The target was a RES domain-containing protein: MAIIYQASNFGDADLRVALVERGMADLLVHRVAARGLAHGDALWYSTRHREDASVRVFFVSPGMAQLKIFFVPNQDEAGWQRPRPPAIHLR

The starting nanobody, numbered sequentially along its chain, was: QVQLVESGGGSVQAGGSLRLSCAASGSVSSIEFVGWFRQAPGKEREGVAALMTDGPFTVYANSVKGRFTVSLDNAKNTVYLQMNSLKPEDTALYYCAARLRPPGPGYIQFNKYYWGQGTQVTVSA

Modelled complex:
């Protein structure tokens, strides 16, 4: 499950992420309202609790990002736009 | 393997300046992301300032923006932290840390830093 905590400092994050235009994104992300809905890599549930997160992210400019994303309004639009990197563990 | 050695720490009065240096040795061409962290007594370590080695991209903690500058001298394999307008809350043990490039395309390594020993900065009121 992609349970995401947004860190306030780059030293508290596992992954640097950038919000980019749809055409530049590696992953199109749909945000879900319940933890049980966050299946796979592309459906994200946000948590305020660092200890509950599967991944802690810090948002940066695209030039510093390890992952580039764009938020989409529909679940059926969500998904990888490139082959999934083998080292990424969002869930 | 990478080794990082910090220097330039010391005591200074509020409003003063210091310049920290971090000399890197070993597999230095493999370093992708490098910079400075700090830990004050009784607090968790936090990121201060860092840069990508192959571009002009930097990141700063909000508390140091406009006062601190991170820079890289590739010829000397040395990363600097210029600290201006120092405040007592900047008092901490400052560490240099580096992340290496992933081993291949599509790999991302989480939280793998090589760390220096730290250099103390003390700012008196």

Every structure and binding outcome here was computed, and none was measured.

Think of p.Val59Tyr as a large downgrade to predicted binding. Val59, in the binder's CDR2, had nestled against the hydrophobic side chains of target Phe10, Phe58 and Met64. The tyrosine variant could not be placed reliably, perhaps because the ring was too large for that space. The starting sequence remained the working design.

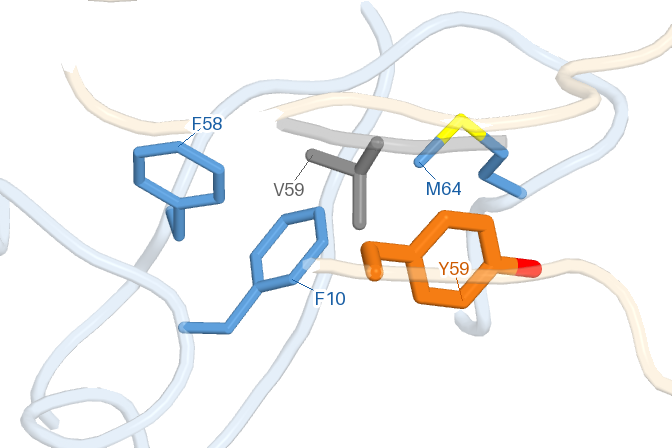
The p.Val59Tyr substitution, with the old side chain in gray, the new one in orange and target Phe10, Phe58 and Met64 in blue. Only one of the repeated predictions is pictured each time, with dashes for its possible hydrogen bonds; only those that persist from model to model count as bonds in the text.

Compared with the working design, the binder carrying p.Ile108Val and p.Gln109His showed a large loss of predicted affinity. In CDR3, Ile108 had only grazed target Leu15, Gln66 and Ala87, and Gln109 had brushed Gln66. The variant had no dependable binding mode, which such light contacts did not explain.

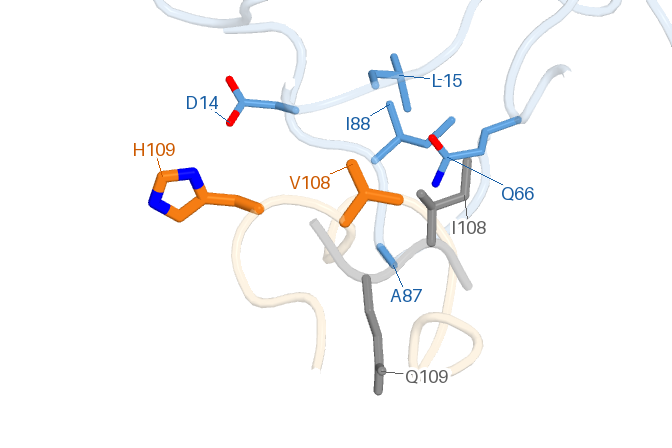
The p.Ile108Val and p.Gln109His variant laid onto the earlier pose, near target Leu15, Gln66 and Ala87.

Set against the working design, p.Arg99Lys was predicted to be far weaker. Arg99 in CDR3 had sat near target Arg16, an awkward pairing of positive charges. Lysine kept that charge and gave no trustworthy complex, but the contacts did not reveal why it fared so much worse than arginine.

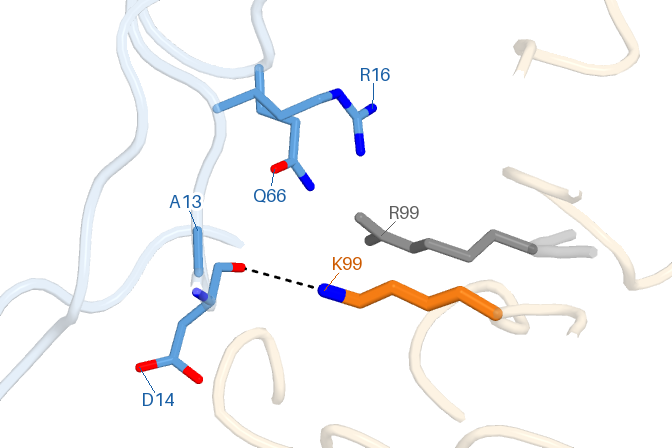
The p.Arg99Lys substitution beside target Asp14, Arg16 and Gln66.

Together, p.Glu32Lys and p.Phe57Asp rendered the nanobody a more potent binder in the predictions. Glu32 in CDR1 had skimmed target Arg16, whereas Lys32 made no consistent contact. In CDR2, Asp57 preserved the phenylalanine's packing against target Gly63 and Met64 and added a hydrogen bond to target Ser61. This comparison could not apportion the credit, and both substitutions entered the working design.

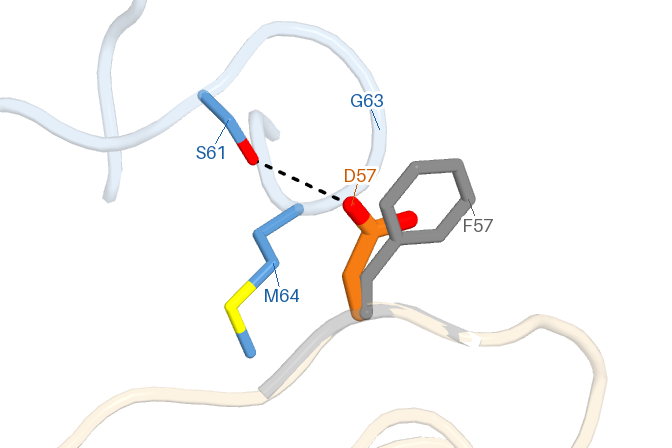
The p.Phe57Asp substitution beside target Ser61, Gly63 and Met64.

The p.Asp57Phe substitution made predicted binding weaker. Phenylalanine still lay against target Gly63 and Met64, but the bond to Ser61 was gone. Because binder Lys32 stayed in place, this isolated a contribution from Asp57, probably through its carboxylate accepting that hydrogen bond. The aspartate was kept.

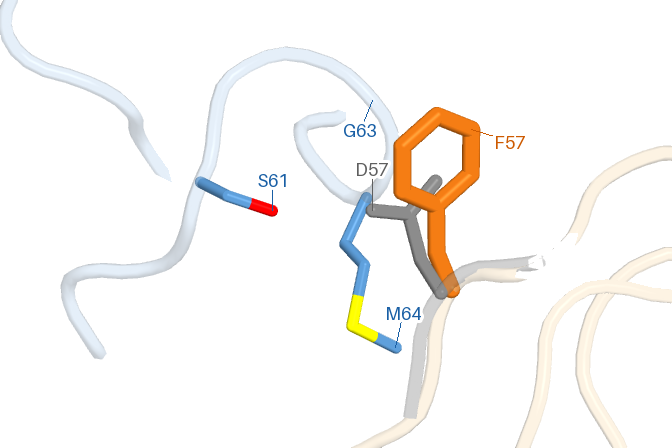
The p.Asp57Phe substitution beside target Ser61, Gly63 and Met64.

The sequence containing p.Asp57Gln and p.Val59Asp was predicted to bind much more loosely. It gave up the carboxylate that met target Ser61, put a charge where valine had faced target Phe10, Phe58 and Met64, and found no convincing placement. Burying charge against hydrophobic groups is costly, though either substitution could have been responsible.

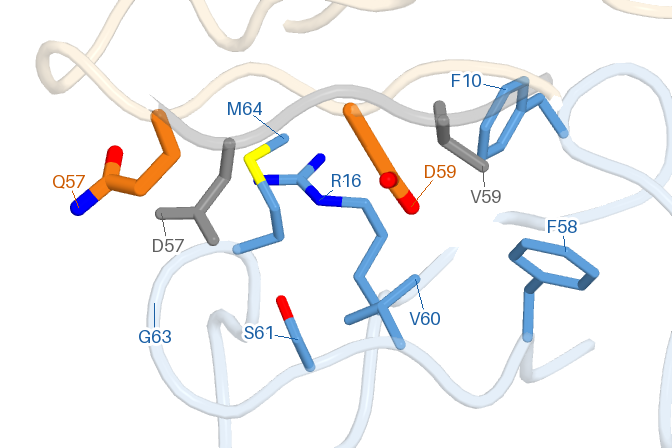
The p.Asp57Gln and p.Val59Asp substitutions near target Phe10, Phe58, Ser61 and Met64.

Think of p.Asp57Tyr as a steep downgrade to modelled binding. The aspartate had bonded to target Ser61 while resting on Gly63 and Met64, and with tyrosine the complex became uncertain. As with phenylalanine, a ring seemed a poor replacement for a compact acceptor, although the contacts left tyrosine's larger penalty unexplained.

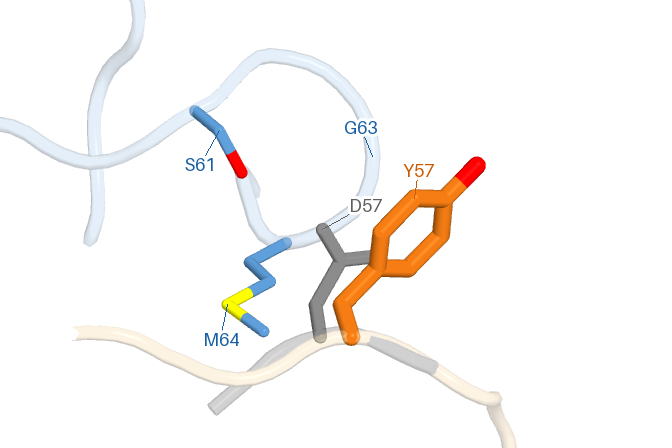
The p.Asp57Tyr substitution beside target Ser61, Gly63 and Met64.

Relative to the working design, the binder carrying p.Met52Glu showed a sharp fall in computed affinity. Met52 in CDR2 had leaned on target Met64, and glutamate still did, but a carboxylate was presumably a poor partner for that nonpolar side chain. Binder Asp57 also lost its bond to target Ser61. New packing by binder Tyr107 against target Pro86, and by binder Ile108 against target Gln66 and Ile88, did not compensate.

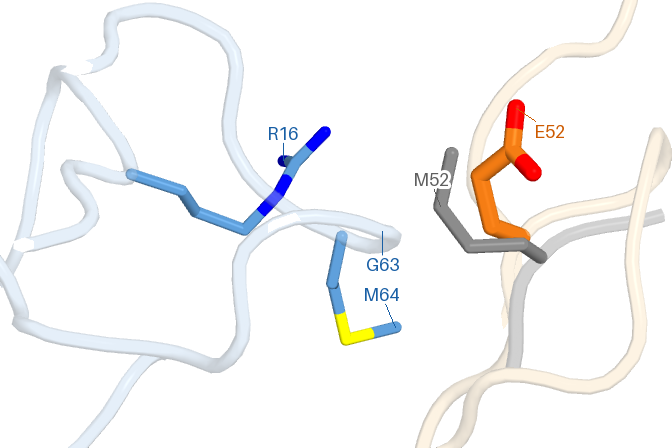
The p.Met52Glu substitution beside target Arg16, Gly63 and Met64.

Against the working design, p.Asp57Ser with p.Val59Phe came out far weaker in predicted binding. No reliable arrangement replaced the aspartate's bond to target Ser61 and the valine's fit against target Phe10, Phe58 and Met64. Phenylalanine kept position 59 hydrophobic, so crowding was plausible, but its effect could not be separated from the serine's.

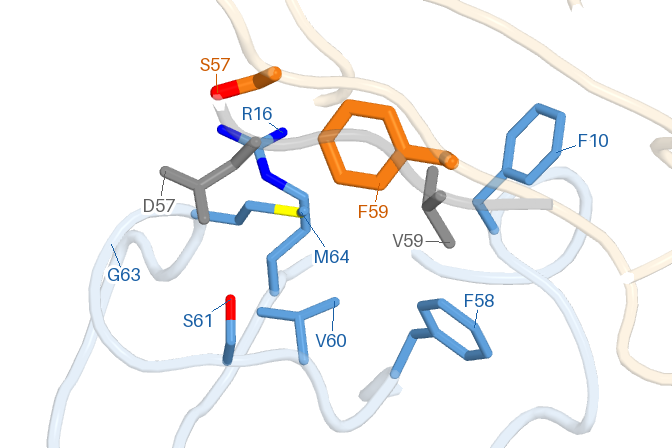
The p.Asp57Ser and p.Val59Phe substitutions near target Phe10, Phe58, Ser61 and Met64.

Combining p.Asp57Tyr and p.Val59Tyr rendered the binder far less potent in modelled binding. Large rings replaced the short side chains flanking target Met64, and the binder's position was left unresolved. That agreed with the behaviour of each tyrosine alone.

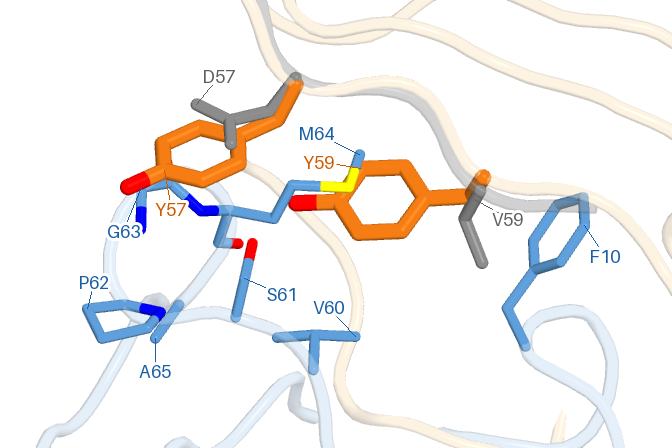
The p.Asp57Tyr and p.Val59Tyr variant laid onto the earlier pose, near target Phe10, Ser61, Gly63 and Met64.

The pair p.Phe33Ser and p.Asp57Ile made expected binding much weaker. Phe33 in CDR1 had spanned target Phe10, Arg16 and Met64, a surface serine was probably too small to cover, and isoleucine's side chain could not hydrogen-bond to target Ser61. No credible complex emerged, and neither substitution could be singled out.

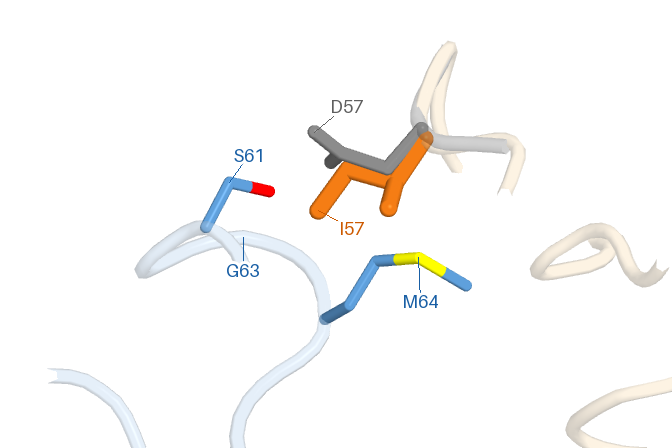
The p.Asp57Ile substitution, with the variant laid onto the earlier pose, beside target Ser61, Gly63 and Met64.

The sequence containing p.Asp57Ser and p.Val59Ile bound far more loosely in the predictions. Ile59 retained the valine's partners, and Ser57 still touched target Gly63 and Met64, but it hydrogen-bonded to the Gly63 backbone instead of Ser61, and the binder shifted. The altered bond or the extra carbon at position 59 may have disturbed a close fit. The working design kept Asp57 and Val59.

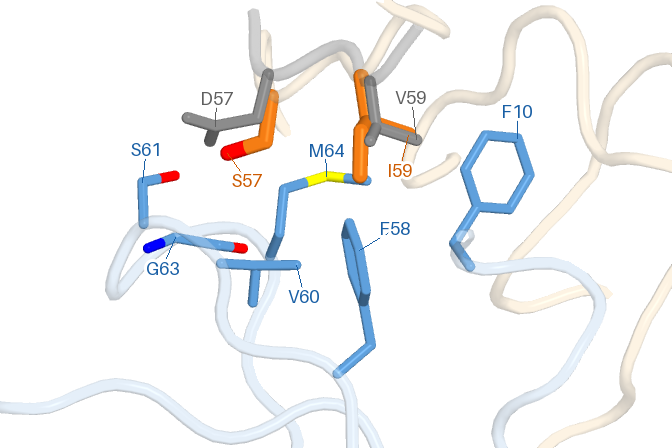
The p.Asp57Ser and p.Val59Ile substitutions near target Phe10, Phe58, Ser61, Gly63 and Met64.

Think of p.Arg99Glu as a major upgrade to predicted binding. Where arginine had faced a like charge, glutamate formed a salt bridge with target Arg16 and a hydrogen bond to target Gln66. Elsewhere in CDR3, Gln109 gained a backbone hydrogen bond to Gln66, and Phe110 gained packing against target Leu15 and Val55. Turning repulsion into attraction probably helped the whole loop settle. Glu99 joined the working design.

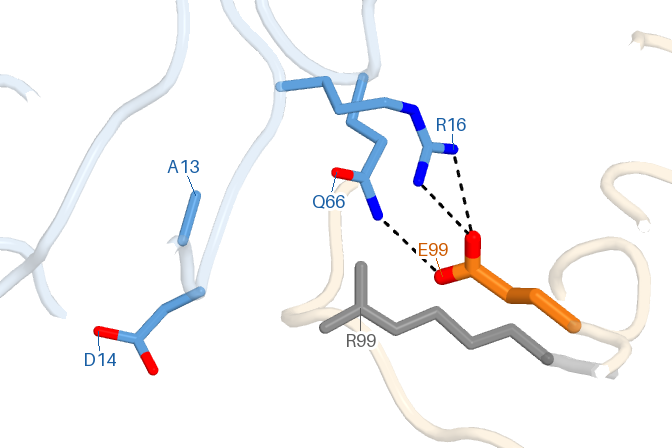
The p.Arg99Glu substitution beside target Asp14, Arg16 and Gln66.

Compared with this working design, the binder carrying p.Asn111Trp showed a large loss of computed affinity. Asn111 in CDR3 had lain against target Asp14, hydrogen-bonding to the backbone of Ala13 and Asp14 and also to Arg16 and Gln66. Tryptophan merely rested on target Gln66 and Ile88. Binder Ile108 also lost its packing with target Trp80, as did binder Phe110 with target Asp14 and Val55. The small amide seemed to anchor a polar network that an indole could not sustain.

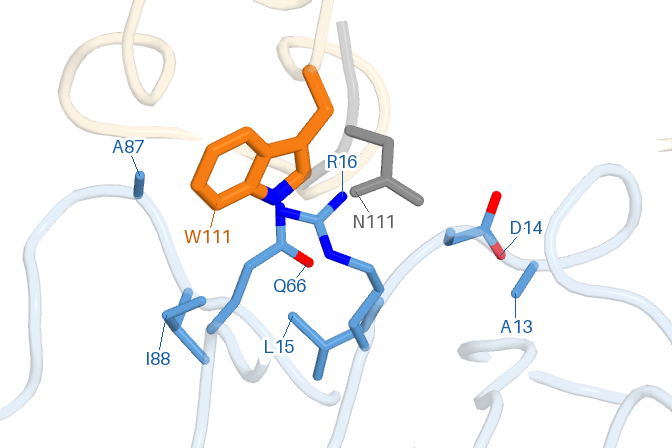
The p.Asn111Trp substitution among target Ala13, Asp14, Arg16, Gln66 and Ile88.

Set beside the working design, p.Gly106Asn was about equivalent in predicted binding. Gly106 in CDR3 had just reached target Arg82, and asparagine added only glancing contact with target Pro85 and Pro86, while binder Ile108 traded target Trp80 for Gln66. The position appeared peripheral, and glycine stayed.

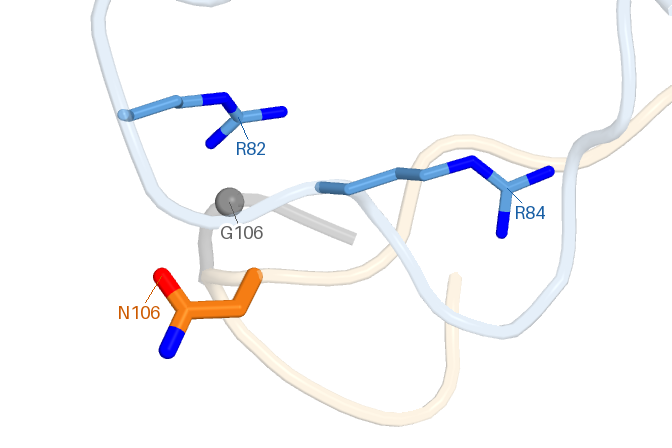
The p.Gly106Asn substitution near target Arg82 and Arg84.

The p.Tyr107Asp substitution left the binder about equally potent in the predictions. Tyr107 in CDR3 had no persistent partner, and aspartate only brushed target Pro86, while binder Ile108 picked up packing against target Gln66. A side chain so little engaged probably had little to lose. The substitution was not carried forward.

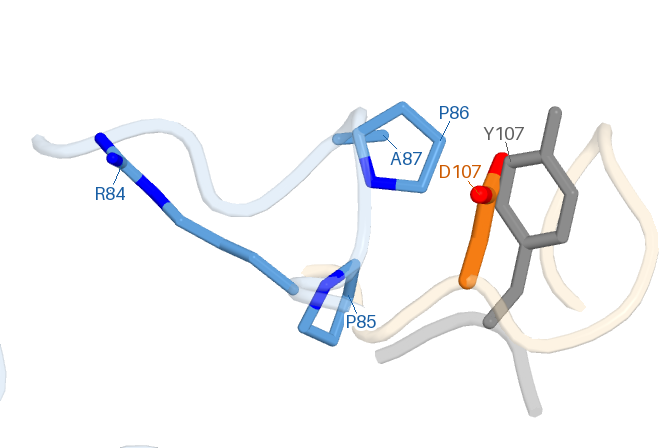
The p.Tyr107Asp substitution near target Arg84, Pro85, Pro86 and Ala87.

The p.Val59Trp substitution made modelled binding far weaker. Tryptophan still met target Phe10 and Met64, but contacted Arg16 in place of Phe58, and the binder adopted a different pose. As with tyrosine, the ring was probably too bulky for the space that valine filled.

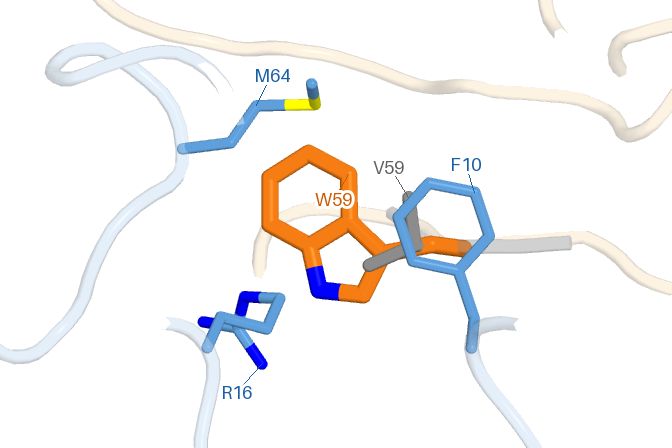
The p.Val59Trp substitution, with the old binder laid onto the new pose, beside target Phe10, Arg16 and Met64.

The best design overall carried p.Glu32Lys, p.Phe57Asp and p.Arg99Glu, and was predicted to bind far better than the start: QVQLVESGGGSVQAGGSLRLSCAASGSVSSIKFVGWFRQAPGKEREGVAALMTDGPDTVYANSVKGRFTVSLDNAKNTVYLQMNSLKPEDTALYYCAAELRPPGPGYIQFNKYYWGQGTQVTVSA

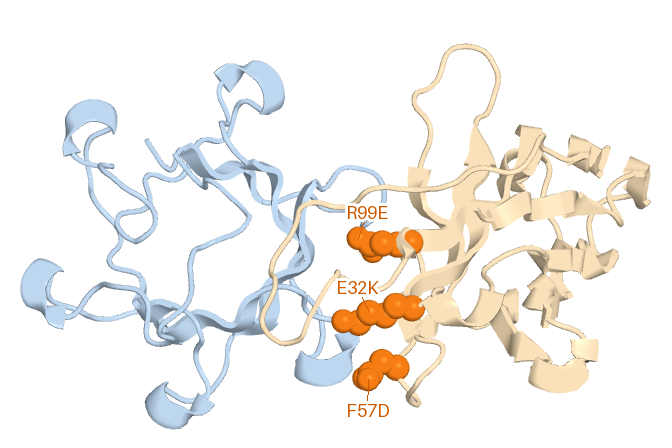
The whole final complex, with the target in pale blue, the binder in pale orange and side chains differing from the start as orange spheres.

For this target, the predictions favored closely fitted hydrophobic side chains around its Phe10, Phe58 and Met64: an aromatic ring at binder position 33, methionine at 52 and a compact valine at 59. The binder's Phe37 and Ala50 also covered Phe10, its Glu44 formed a salt bridge with target Arg50, and its Gly47 backbone bonded to target Asn9, though none of these was varied.

Around that patch, the predictions favored matched polar groups: aspartate at binder position 57 for target Ser61, glutamate at 99 for target Arg16 and Gln66, and asparagine at 111 for the target backbone at Ala13 and Asp14. Binder Ile108 and Phe110 added nonpolar packing, while positions 106 and 107 tolerated the substitutions tried. The choices to avoid were rings at 57 or 59, a carboxylate at 52, a positive charge at 99, and a bulky replacement for the amide at 111.